# Designing a minibinder for a sulfite oxidase-like oxidoreductase

The target is a sulfite oxidase-like oxidoreductase, or possibly one domain of it. Its binding site consists mostly of loops, with several aromatic side chains and exposed backbone groups.

Target sequence: MAKRELLEDGRARLPPGQFLTKRFPVLTYGSTPKVELGGWTFNVSGHGLKEPMEWSMDEFLALGEHETTRDFHCVTTWSRYDNTWAGVPIGSIWSLIEPHLTDEVGAVMLHCTCGYTTNLLIEDFLKEDNLFATHHDGKPLTPDHGGPLRFVCHHLYAWKSPKWVNGIELLSNDARGFWERNGYHKRGDPWAEERYAYQE

Starting minibinder, 78 residues long: QNLLQKILIQKIVELVREKFGDDAEILVYGHDLDDDDDDEDVYMYVIIVLYKENGKNKILHVIVRFTNKGVIIKILYG

All structures here are computed, and every effect on binding is a prediction from a model's assessment of the interface, not a measurement.

Each variant is made from the baseline, the best design so far, and compared with it. Residues belong to the binder unless marked as the target's.

## The outer strands and the loop after strand 1

What happens with alanine in place of Gly30, asparagine in place of His31 and serine in place of Asp34? Predicted binding is stronger, and all three substitutions enter the baseline. Asn31 keeps histidine's contact with target Pro25 and adds a hydrogen bond to the backbone of target Val26. Position 34 trades bonds to target Thr21 and Lys22 for one from its backbone to target Arg23. Ala30 has no steady contact, and the credit cannot be divided.

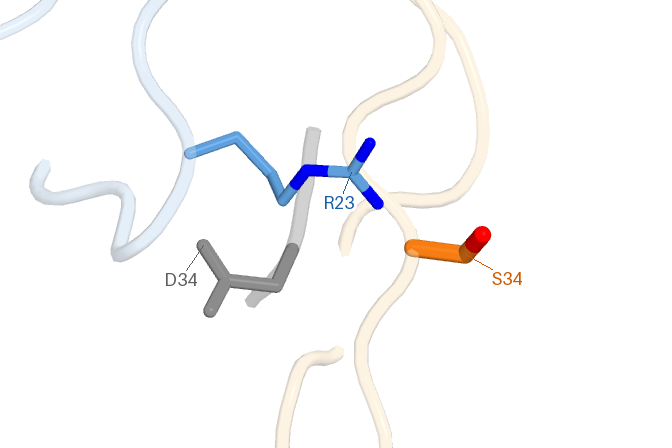
Serine in place of Asp34 near target Arg23, with the old binder overlaid on the new pose; old side chains are gray, new ones orange and target residues blue. Only one of the repeated predictions is pictured each time, with dashes for its possible hydrogen bonds; some don't hold up in repeat predictions, and the text doesn't count them.

How does strand 4 respond to phenylalanine in place of both Leu76 and Tyr77, with asparagine in place of Gly78? The variant ranks lower. Phe76 adds target Thr77 to leucine's contacts, while the other two positions still only graze the target. These contacts do not explain the decline.

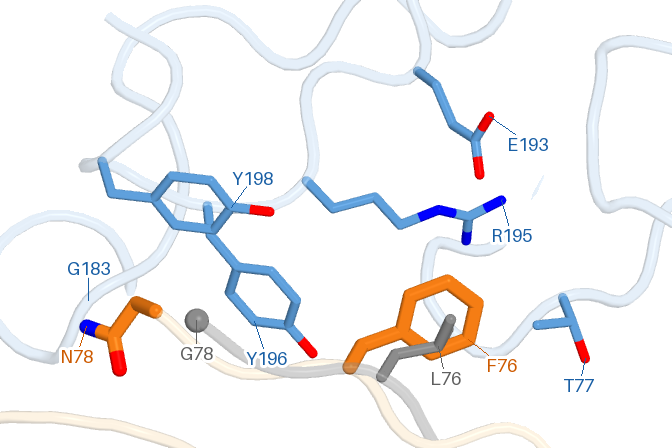
Phenylalanine in place of Leu76 and asparagine in place of Gly78, with target Thr77, Arg195, Tyr196 and Tyr198.

What about aspartate in place of Glu25, phenylalanine in place of Tyr29 and glycine in place of Asn31? The modelled interface deteriorates. Strand 1 loses hydrogen bonds to target Tyr29 and to the target backbone at Thr28 and Val26. Aspartate is probably too short, while phenylalanine lacks the hydroxyl and glycine the side-chain amide.

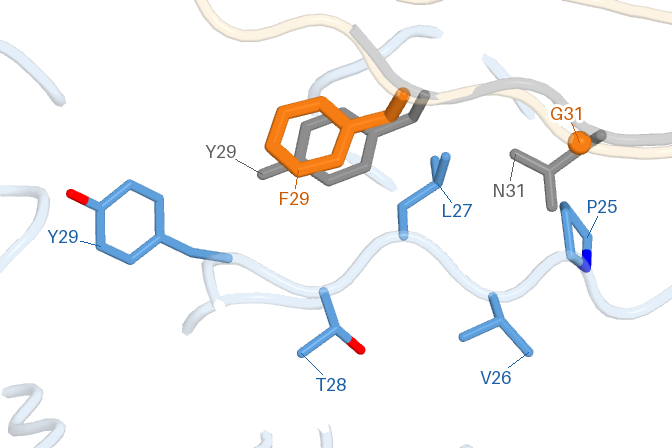
Phenylalanine in place of Tyr29 and glycine in place of Asn31, along target Pro25 to Tyr29.

What follows from methionine in place of Tyr29 and histidine in place of Asn31? Predicted binding is far weaker. Both new residues touch target Leu27, but neither keeps its predecessor's bond to the target backbone. Packing alone appears insufficient along this loop.

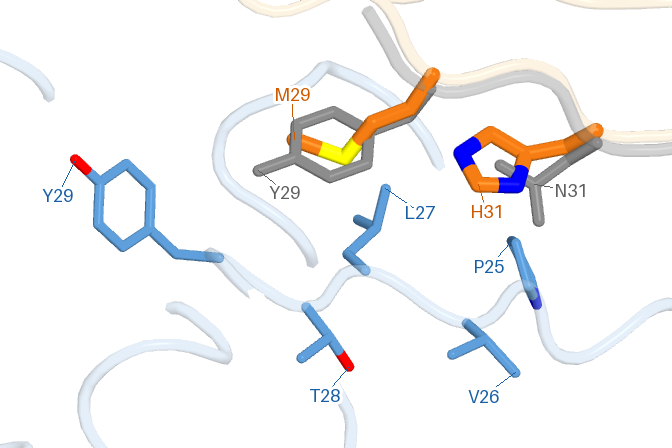
Methionine in place of Tyr29 and histidine in place of Asn31, along target Pro25 to Tyr29.

## The edges of the interface

How does the design fare with threonine in place of Asn57 and methionine in place of both Arg65 and Tyr77? It ranks far lower. Thr57 still meets target Asn182 but loses the hydrogen bond to the backbone of target Arg181, a possible cause. The methionines roughly preserve the old contacts, although position 65 loses its charge.

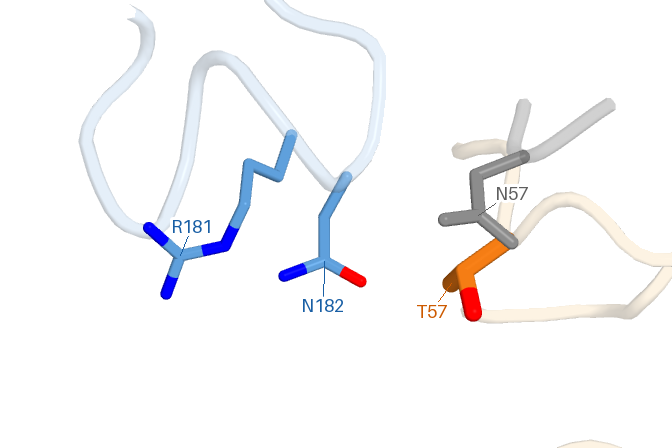
Threonine in place of Asn57, beside target Arg181 and Asn182.

What comes of isoleucine in place of Ser34, glutamate in place of Lys74 and glutamine in place of Gly78? The combination is predicted to be strongly deleterious. Ile34 lies against target Phe19 and Thr21, and Gln78 against target Tyr198. However, the binder shifts, and hydrogen bonds to target Gly17, Arg23 and Val26 disappear, which may outweigh the new packing.

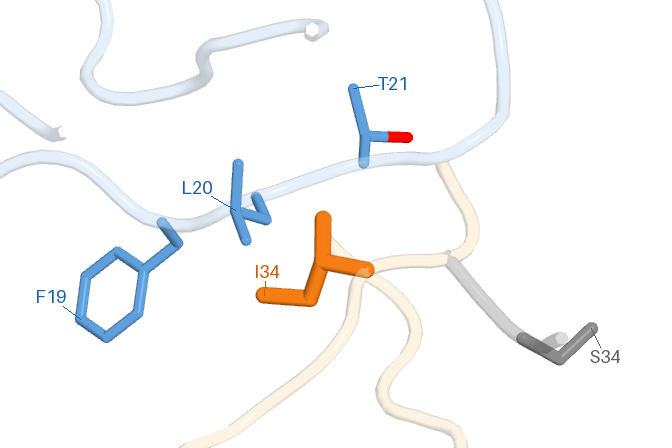
Isoleucine in place of Ser34 near target Phe19, Leu20 and Thr21, with the old binder overlaid on the new pose.

And glutamine in place of Asp37, threonine in place of Arg65 and phenylalanine in place of Leu76? The modelled interface deteriorates sharply. The salt bridge from position 37 to target Lys22 becomes a hydrogen bond, and the short Thr65 scarcely reaches target Phe19. Phe76 again gains target Thr77, apparently without compensating.

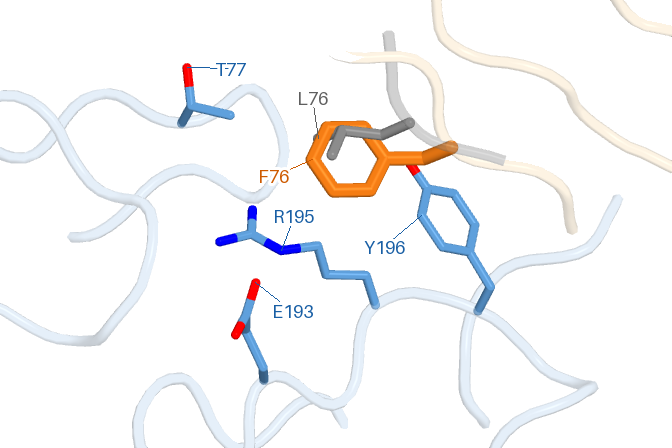
Phenylalanine in place of Leu76, among target Thr77, Glu193, Arg195 and Tyr196.

## The central strands

What is the effect of tryptophan in place of Leu50 and phenylalanine in place of both Ile59 and Arg65? Predicted binding is much weaker. Trp50 touches more of the target than leucine does, and Phe65 stays on target Phe19. But position 59 loses target Trp179, and Asn57 loses its bond to target Arg181, suggesting that the rings fit poorly beside the target's helix.

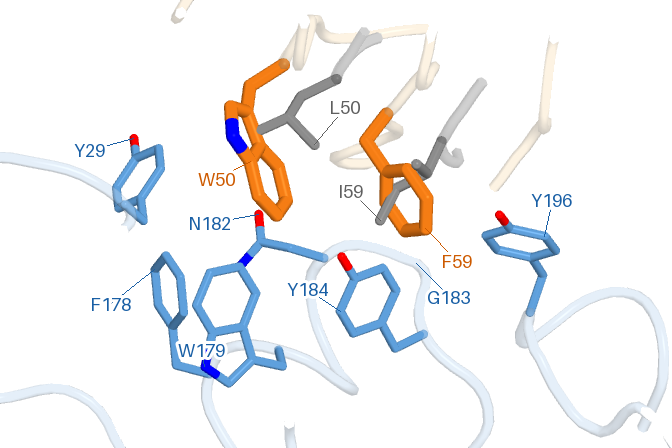
Phenylalanine in place of Ile59 and tryptophan in place of Leu50, around target Trp179, Asn182 and Tyr184.

How does strand 2 take tyrosine in place of Val46 and methionine in place of Ile48? This variant ranks far below the baseline. Tyr46 meets only valine's partners, target Leu27 and Thr76. Position 48 moves from target Trp179 to target Tyr29, and Leu50 also leaves that tryptophan, so lost hydrophobic cover may be responsible.

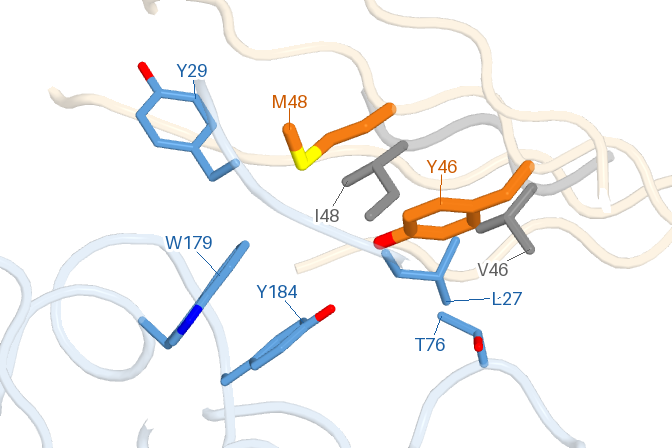
Tyrosine in place of Val46 and methionine in place of Ile48, with target Leu27, Tyr29, Thr76 and Trp179.

What if the binder has glutamine in place of both Glu25 and Ile59, and tyrosine in place of Ile63? Predicted binding falls steeply. The binder cannot be placed reliably, so its new contacts are unknown. In the baseline, Ile59 nestles among target Trp179, Tyr184 and Tyr196, an aromatic setting that plausibly disfavors a polar amide.

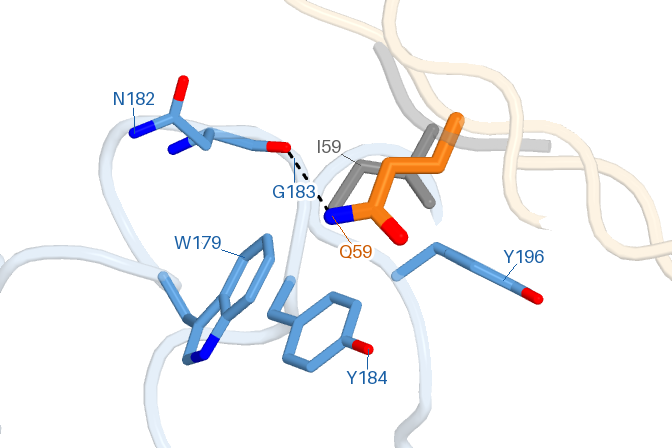
Glutamine in place of Ile59, with target Trp179, Tyr184 and Tyr196.

What results from lysine in place of both Ile63 and Arg65, plus phenylalanine in place of Leu76? The set is predicted to be highly deleterious. Position 63 moves from target Thr76 to Thr77, position 65 leaves target Phe19, and Phe76 only brushes target Tyr196. A charge may be unwelcome where isoleucine packs, though no substitution is isolated.

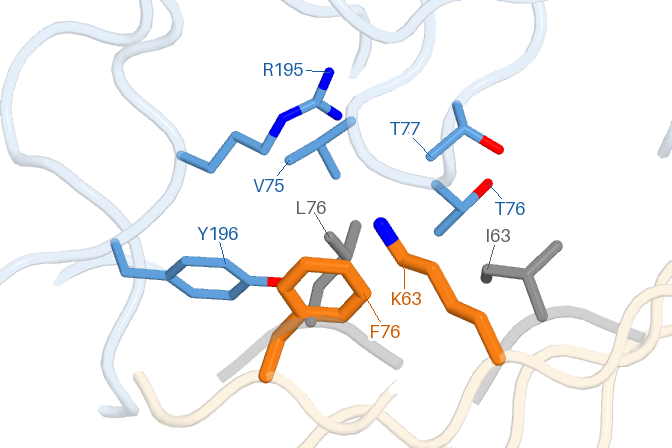
Lysine in place of Ile63 and phenylalanine in place of Leu76, near target Thr76, Thr77 and Tyr196.

How about phenylalanine in place of His61 and valine in place of Tyr77? The variant ranks much lower. His61 hydrogen-bonds to target Tyr184 and Tyr196, whereas phenylalanine offers only packing. That loss is the likely cost, despite a new bond from the backbone of Val77 to target Tyr198.

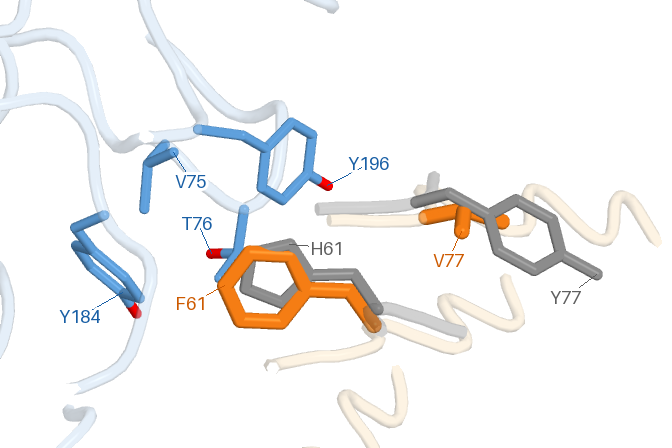
Phenylalanine in place of His61 and valine in place of Tyr77, with target Val75, Thr76, Tyr184 and Tyr196.

What do tryptophan in place of Val46 and glutamine in place of Ile63 do? The modelled interface deteriorates greatly. Trp46 leaves target Leu27 and reaches target Phe19 and Trp78, while Gln63 loses target Thr76. The binder shifts, perhaps pushed by the large ring, and its Tyr29 separates from target Thr28.

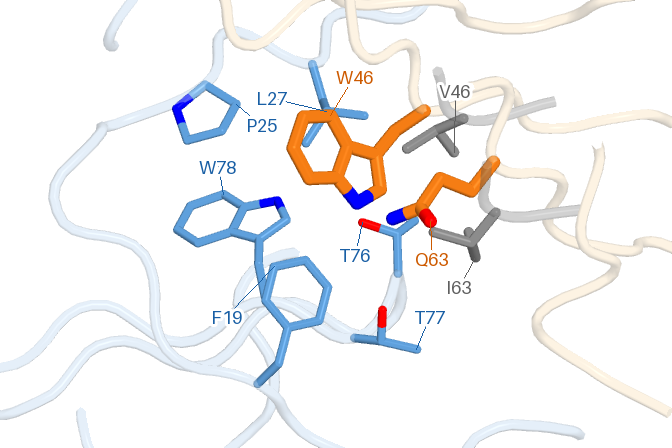
Tryptophan in place of Val46 and glutamine in place of Ile63, among target Phe19, Leu27, Thr76 and Trp78.

Where do leucine in place of Asn31, methionine in place of Ile59 and glutamate in place of Arg65 lead? Predicted binding is far weaker. Met59 retains isoleucine's partners, so suspicion falls on the others: leucine's side chain cannot hydrogen-bond to target Val26, and Glu65 loses target Phe19.

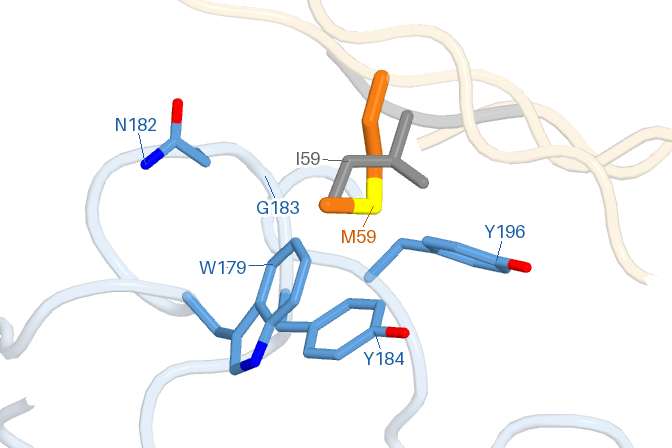
Methionine in place of Ile59, among target Trp179, Asn182, Tyr184 and Tyr196.

What happens with glutamate in place of Val42 and aspartate in place of His61? The modelled interface improves, and both substitutions join the baseline. Asp61 gives up target Val75 but keeps the hydrogen bonds to target Tyr184 and Tyr196, and a carboxylate is a good acceptor for tyrosine hydroxyls. Elsewhere, Lys58 pairs its backbone with that of target Asn182, and Asp35 takes over the salt bridge to target Lys22. Position 42 goes from no steady contact to grazing target Phe19, making Asp61 the likelier, though unproven, contributor.

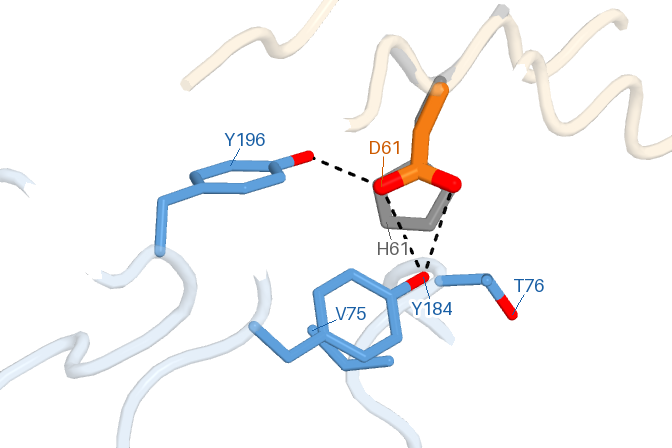
Aspartate in place of His61, with target Val75, Thr76, Tyr184 and Tyr196.

## The binder's helix and strand 4

Does valine in place of both Lys6 and Tyr77 matter? The pair is predicted to be about neutral, and the baseline stays. Position 6 has no steady contact either way, and position 77 still only skims target Tyr196 and Tyr198. This suggests that Phe61 caused the earlier drop when paired with Val77, although the baseline has since changed.

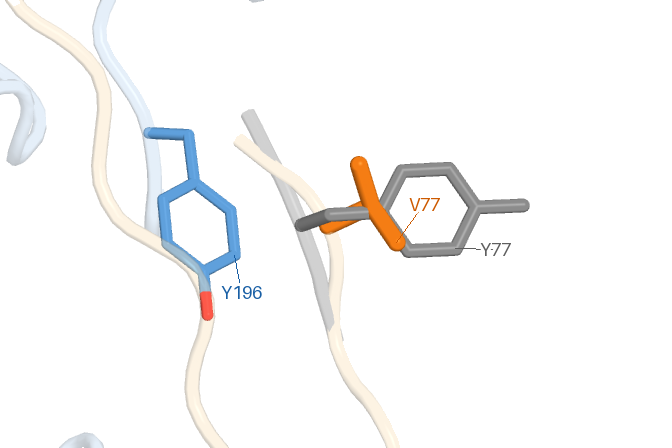
Valine in place of Tyr77, near target Tyr196.

## The whole interface

The best design carries Ala30, Asn31, Ser34, Glu42 and Asp61. It ranks higher than the start, and its interface is predicted with confidence.

Final sequence: QNLLQKILIQKIVELVREKFGDDAEILVYANDLSDDDDDEDEYMYVIIVLYKENGKNKILDVIVRFTNKGVIIKILYG

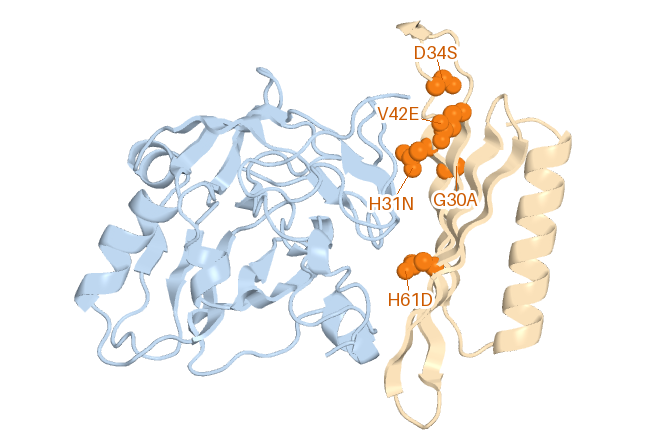
The final complex, with the target pale blue, the binder pale orange and side chains that differ from the start as orange spheres.

The predictions favor well-placed hydrogen bonds around a compact hydrophobic center. Binder Tyr29, Asn31, Asn57 and Lys74 engage the target's backbone, while Glu25 reaches target Tyr29. Position 61 does best as a polar partner for target Tyr184 and Tyr196, with aspartate in the top design.

In the center, the favored designs keep aliphatic Val46, Ile48, Leu50, Ile59 and Ile63, which together cover target Leu27, Thr76 and Trp179. Around them, Leu76 rests on target Tyr196, Met44 and the long Arg65 meet target Phe19, and a loop aspartate pairs with target Lys22.

Because the substitutions come in groups, these preferences remain inferences. Still, the predictions argue against large rings or polar groups at the central aliphatic positions, and against giving up hydrogen bonds for extra packing.